Side-chain changes in a minibinder for an Aquimarina lysophospholipase

The target is an alpha-beta hydrolase superfamily lysophospholipase from Aquimarina: MEHREFSMTHTGYKLYGEYWLPKGCKAMLLLVHGMGEHLGRYKEFLIPEFLAKHIGVVAFDNFGHGKSGGKRGYCPGYAALMEVIEAALKKTQTLANDLPVFFYGHSMGGNLVLNYILRNQPIIKGAVVSSPLLQLSFQPARWKLVMGKIIKQVLPSLTLSSGLDARAISRLPEEVEKYETDPMVHDKVSPSLLLPVLEAGQWALAHANQLQVPVLLVHGTGDQITDYESTLKFAKEATNAEVMLFDKGYHELHNDMERERLLISVVEWIEKLIRD

The starting design is a 65-residue minibinder: MRRLTRRDRERLLELLEADRNGDPAAIEAIRADPRNAQAYEIRESIRRRDAARARGELPFFLKGQ

Backbone model:
Amino acid sequence: MEHREFSMTHTGYKLYGEYWLPKGCKAMLLLVHGMGEHLGRYKEFLIPEFLAKHIGVVAFDNFGHGKSGGKRGYCPGYAALMEVIEAALKKTQTLANDLPVFFYGHSMGGNLVLNYILRNQPIIKGAVVSSPLLQLSFQPARWKLVMGKIIKQVLPSLTLSSGLDARAISRLPEEVEKYETDPMVHDKVSPSLLLPVLEAGQWALAHANQLQVPVLLVHGTGDQITDYESTLKFAKEATNAEVMLFDKGYHELHNDMERERLLISVVEWIEKLIRD
Amino acid sequence: MRRLTRRDRERLLELLEADRNGDPAAIEAIRADPRNAQAYEIRESIRRRDAARARGELPFFLKGQ
Repeated sequence: MEHREFSMTHTGYKLYGEYWLPKGCKAMLLLVHGMGEHLGRYKEFLIPEFLAKHIGVVAFDNFGHGKSGGKRGYCPGYAALMEVIEAALKKTQTLANDLPVFFYGHSMGGNLVLNYILRNQPIIKGAVVSSPLLQLSFQPARWKLVMGKIIKQVLPSLTLSSGLDARAISRLPEEVEKYETDPMVHDKVSPSLLLPVLEAGQWALAHANQLQVPVLLVHGTGDQITDYESTLKFAKEATNAEVMLFDKGYHELHNDMERERLLISVVEWIEKLIRD
Repeated sequence: MRRLTRRDRERLLELLEADRNGDPAAIEAIRADPRNAQAYEIRESIRRRDAARARGELPFFLKGQ
């Protein structure tokens, strides 16, 4: 098995990535992590399990996350987020050669993957989208949204604590503790990151009928961070979308009580598409 | 975990909307068709979870936000 680190440079920011190419590789998967986390959080369960199924993985840390450059919780703009996904996809396609390529996006990464697909119509085999940030499970106060817009214009690099209760990520106390004690996990968010992502979530919902590649959407009904109903609304308008709901599941299904069932279902869906 | 057919997700959305609108006739029309059993079961599980949370039996992480 080949395992290597790599970097991508965008607008002066150095972005950290890793890839794994197993023997007998039958597909490549580009993993896009969520807000406040990093690719390293996928190394204990999800990545090893894909590799055991002969699915190679490419992952990177976004602006302001993990081992990548930039102030924690800040990005230079939504266009930059899309351009980095495109660069990472091109690297993934090069490593894959003739093998089918998939996305796997979680939370903010799910928002980015859906938006990238809808905006660029890439040639890929499909995408798995976990707990996508299309809508928050709660409505921020209107005055906070107005202040966020002002801050974005005047102090674009300003960051605030998200106030996220880590217990919302998983029903498993050990996973919550890992999250809380991870030195590369942060709760910092700027309006320059959050507001464009929320706006793009609404844009994706409005353009869901333009989805041209197969997408598997997975979401827990107990998710108090991202709204599972918005995932259903997306799929209602997207004829190429399938949905799996995890009853009572929390935000991070891959770190929640039914993560083995998630893995089995995701791999089966991928393998079905490989045979098509 | 339940894989939702296109029918299942449409019926579930209709059930959730009917709950918000207070439309018991729409809920009953969906319940009466056995092809909608999975969507109805999921809706019932959501309602039970929401009721338990309201009684303080499950955590509500966003209270006071």

The site on the target includes a helix bearing E229, L232 and K236, a strand from A241 to F246, and loops that carry D165, T221, Q224 and D247. Every verdict on binding here rests on computed structures and their calculated scores, with nothing measured. The starting design, our first lead, cannot be placed reliably on the target.

1. What happens if we change L to V at position 4, in the binder's opening loop? Prediction: this design scores below the start, so L4 stays. Valine is shorter and branches nearer the backbone, but neither design has a dependable pose, and contacts cannot explain the difference.

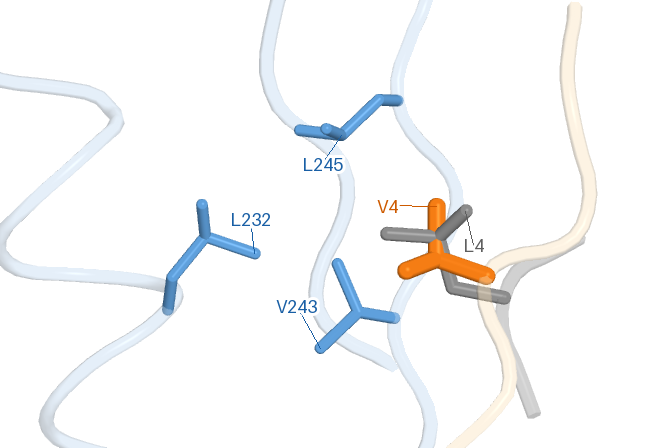
L to V at position 4, with the old side chain gray, the new one orange, and target L232, V243 and L245 blue. Here and below, any dashes link polar atoms that lie close in one sampled model; the description keeps to bonds found in a majority of the models.

2. How about L to I at position 13, in the binder's first helix? Prediction: the change is expected to impair binding, and L13 is kept. Isoleucine generally suits helices less well than leucine, though with both poses uncertain the cause remains open.

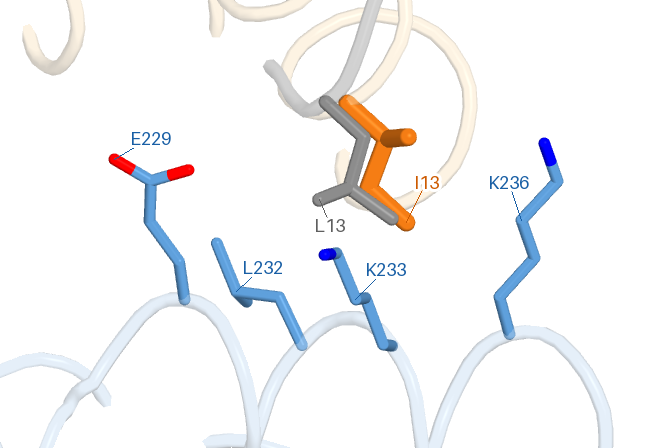
L to I at position 13, beside target E229, L232, K233 and K236.

3. What does L to H at position 13 do? Prediction: it scores below the start and is set aside. Histidine puts a polar ring in place of a greasy chain, but again there is no trustworthy pose to interpret.

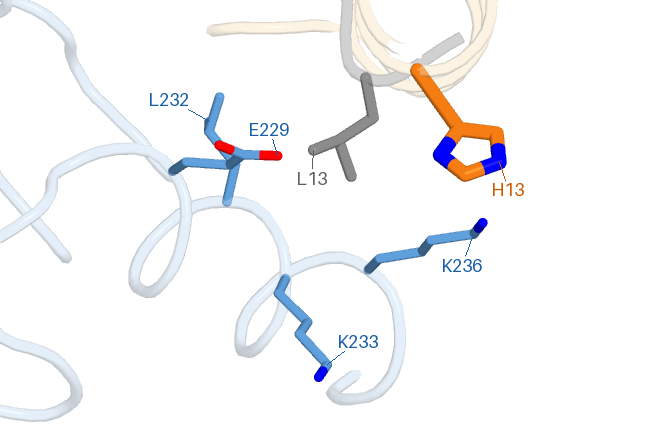
L to H at position 13, with target E229, L232, K233 and K236.

4. What follows from R to Q at position 49, in the binder's third helix? Prediction: this design is predicted to bind far better and becomes the current lead. A well-defined pose appears, in which Q49 hydrogen-bonds to target T221 and rests against target K248. Plausibly a neutral amide sits comfortably beside that lysine, where a longer, positive arginine would be repelled.

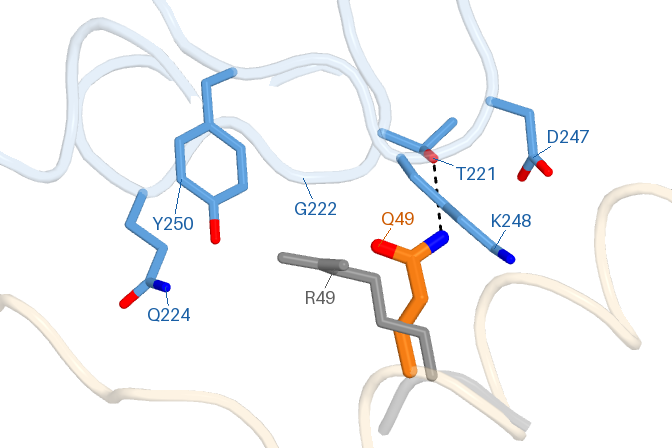
R to Q at position 49, among target T221, G222, D247 and K248.

5. With Q49 in place, how does L to R at position 13 fare? Prediction: it scores far below the current lead, and L13 remains. The leucine nestles among target E229, L232, K233 and K236, whereas the arginine design has no reliable placement. Since isoleucine and histidine also lose here, this patch seems to favor both the shape and the nonpolar character of leucine.

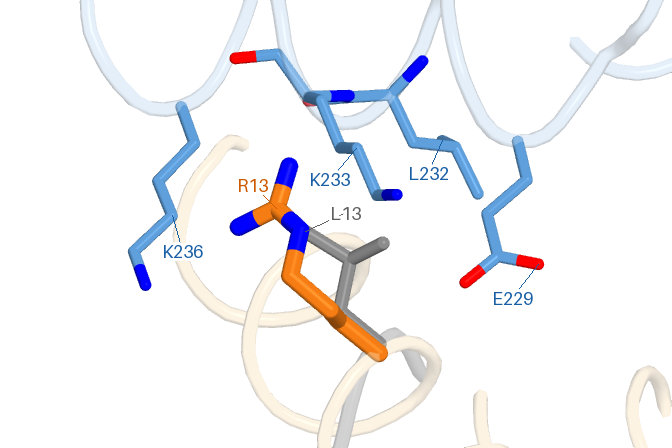
L to R at position 13, overlaid on the earlier design's pose, with target E229, L232, K233 and K236.

6. What would you expect of S to W at position 45, in the third helix? Prediction: modelled binding is far worse, so serine stays. S45 hydrogen-bonds to target D247, while tryptophan gives that up and leans on target K248. Binder Q49 also shifts its bond from the side chain of target T221 to its backbone. The bulky ring probably disturbs a closely fitted polar patch.

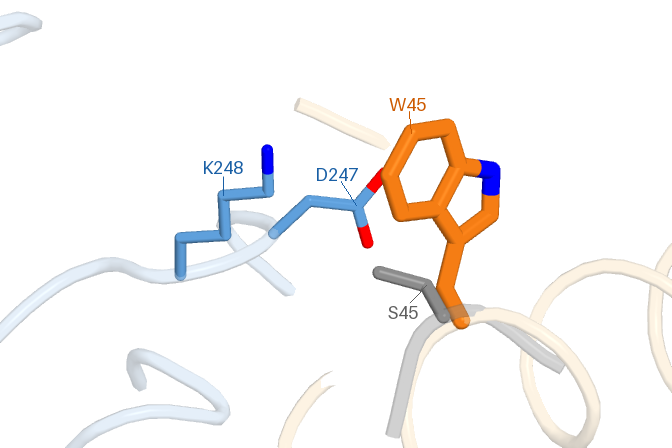
S to W at position 45, near target D247 and K248.

7. And K to L at position 63, in the binder's tail? Prediction: the design scores about level with the current lead, which keeps K63. Lysine only grazes target G163, whereas leucine meets target F138, L164, D165, Q224 and I225. The contacts do not explain why this broader footprint brings no gain.

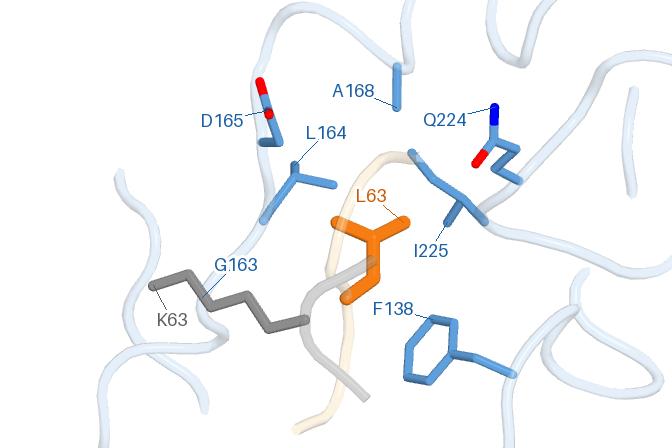
K to L at position 63, with the old binder overlaid on the new pose, near target F138, G163, L164 and I225.

8. What if M to L at position 1, in the opening loop, comes with R to H at position 53, in the third helix? Prediction: the pair is predicted to impair binding greatly, and neither is kept. L1 still touches target M244 and F246 but loses methionine's contact with target R261 and its backbone bond to target E258. R53 brushes target G222 and Q224, and H53 only the latter. Binder Q49 leaves target K248 and again moves its bond to the backbone of target T221. We cannot assign the loss to either change alone.

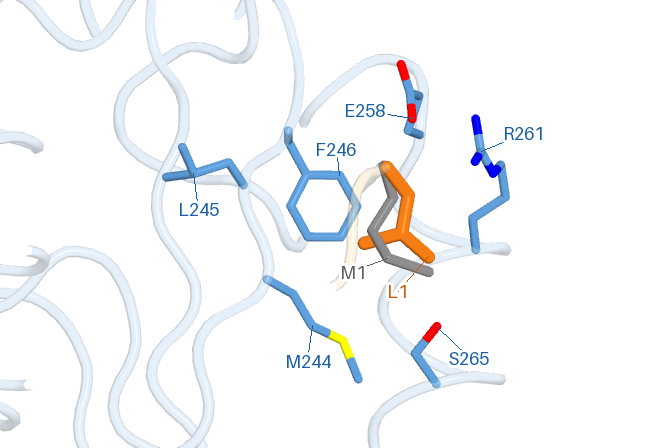
M to L at position 1, with target M244, F246, E258 and R261.

9. Where does R to Y at position 9, in the first helix, take us? Prediction: computed binding is about the same, and the current lead stands. Arginine touches target A235 and V243 and bonds to the backbone of target A241. Tyrosine adds contact with target L232 and K236 and bonds to the A235 backbone instead. Binder R6 gains bonds to the target backbone, but binder R3 approaches the like-charged target K272, so gains and costs may cancel.

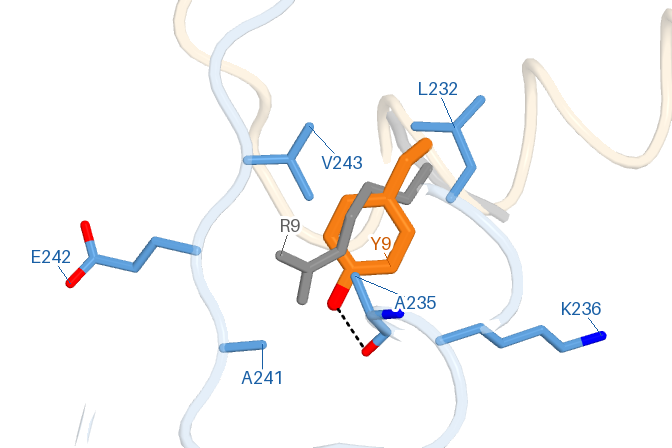
R to Y at position 9, amid target L232, A235, K236 and V243.

10. How does R to Y at position 2, in the opening loop, compare? Prediction: it is predicted to improve binding, and Y2 joins the current lead. Both residues form a backbone-to-backbone hydrogen bond with target L245, but the ring also lies against target D247, which may account for the gain. Elsewhere, binder R6 and R9 gain bonds to the backbones of target T239 and A235, respectively, while binder M1 loses its bond to target E258.

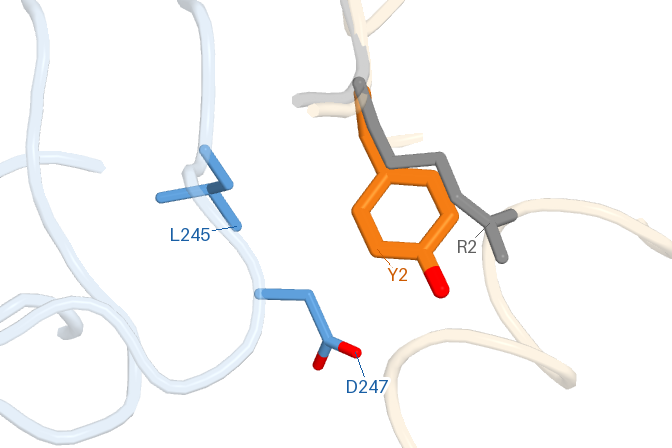
R to Y at position 2, next to target L245 and D247.

11. What comes of pairing L to I at position 13 with L to P at position 16, both in the first helix? Prediction: the design scores far below the current lead, so both leucines stay. I13 keeps target L232 and K236 but loses E229 and K233. L16 touches target E229, whereas proline makes no lasting contact. Binder R20 loses its salt bridge to E229, and binder R6 its bond to target T239. Proline may distort the helix, though its share is uncertain because I13 is unfavorable on its own in the starting design.

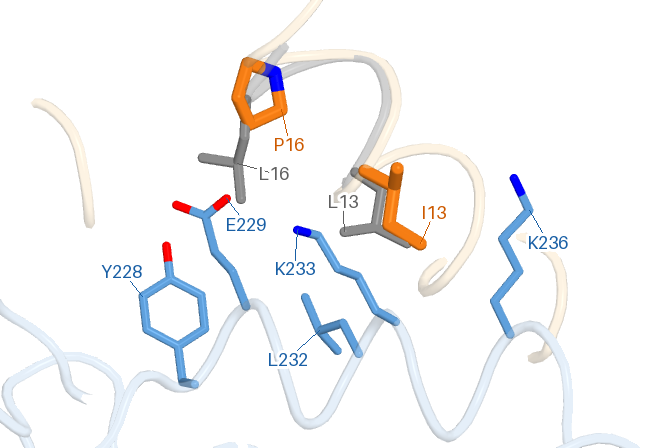
L to I at position 13 and L to P at position 16, facing target E229, L232, K233 and K236.

12. What about F to T at position 61, in the tail? Prediction: expected binding hardly moves, and threonine is not adopted. F61 contacts target D165, R167, A168, Q224 and Y250, while T61 merely skims Q224. The backbone bonds from binder positions 59 and 61 to Q224 also disappear. Apparently the ring contributes less than its footprint suggests.

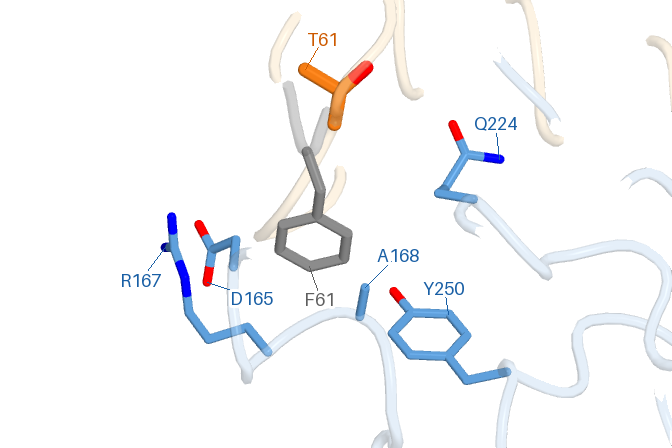
F to T at position 61, with target D165, R167, Q224 and Y250.

13. How do R to I at position 9 and F to G at position 61 behave together? Prediction: this design scores above the current lead and replaces it. I9 trades arginine's hydrogen bonds to the target backbone for nonpolar contact with target L232 and K236, while still touching V243. G61 gives up the ring's contacts and the bond to target Q224, but pairs its backbone with that of target D165. Binder R6 moves from the backbone of target T239 to those of A235 and K236. Snugger packing, a more flexible tail or both could be responsible, as neither change is tested alone.

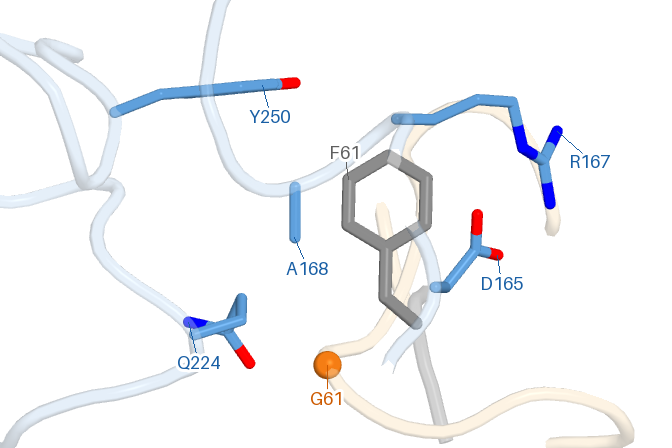
F to G at position 61, beside target D165, R167, Q224 and Y250.

14. What is the effect of M to E at position 1 with L to S at position 16? Prediction: the design roughly ties with the current lead, and neither change is carried forward. E1 preserves methionine's contacts with target M244, F246 and R261, adding a salt bridge to R261 and a hydrogen bond to target S265. S16 hydrogen-bonds to target E229, which leucine simply touches. The new bonds may only repay the cost of taking polar groups out of water.

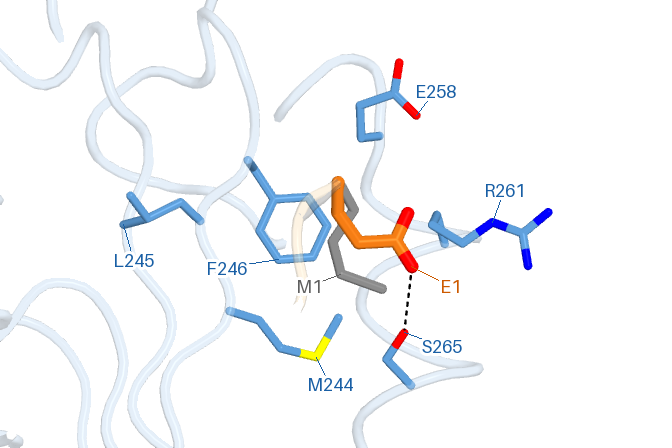
M to E at position 1, near target M244, F246, R261 and S265.

15. What do we get from F to H at position 60, in the tail? Prediction: modelled binding is essentially unchanged, so F60 stays. Either ring makes only glancing contact with target D165, A168 and Q224, which probably explains the indifference. A new hydrogen bond from binder R53 to Q224 brings no evident benefit.

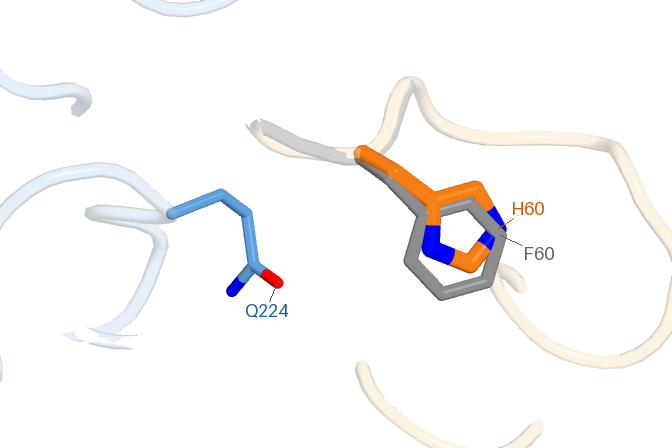
F to H at position 60, with target Q224.

The best overall is design 13, which carries Y2, I9, Q49 and G61 and is predicted to bind far better than the start, in a well-defined pose: MYRLTRRDIERLLELLEADRNGDPAAIEAIRADPRNAQAYEIRESIRRQDAARARGELPFGLKGQ

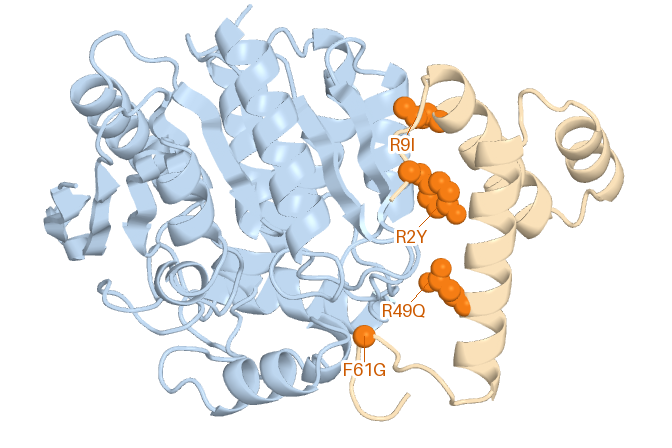
The whole final complex, with the target pale blue, the binder pale orange and the side chains that differ from the start as orange spheres.

So what does this target want from a binder? Most clearly, the predictions favor neutral, polar glutamine at binder position 49, beside target T221 and K248, and a small hydrogen-bonding serine at 45 for target D247. On the binder's first helix they favor leucine at 13 against the target helix around L232. In the best model it is flanked by nonpolar I9, L12 and L16, while binder R20 pairs with target E229 and binder R6 bonds to the target backbone.

At the binder's ends, the favored arrangement relies heavily on backbone hydrogen bonds. Y2 and L4 pair with target L245 and V243, with tyrosine preferred to arginine at 2 and leucine to valine at 4. G61 and K63 pair with target D165 and G163, and the tail tolerates varied side chains.

The predictions argue against arginine at binder position 49, tryptophan at 45, and isoleucine, histidine or arginine at 13. They also disfavor L1 with H53, and P16 with I13, judged as pairs. Extra contacts alone, as with L63 or E1, do not ensure better predicted binding.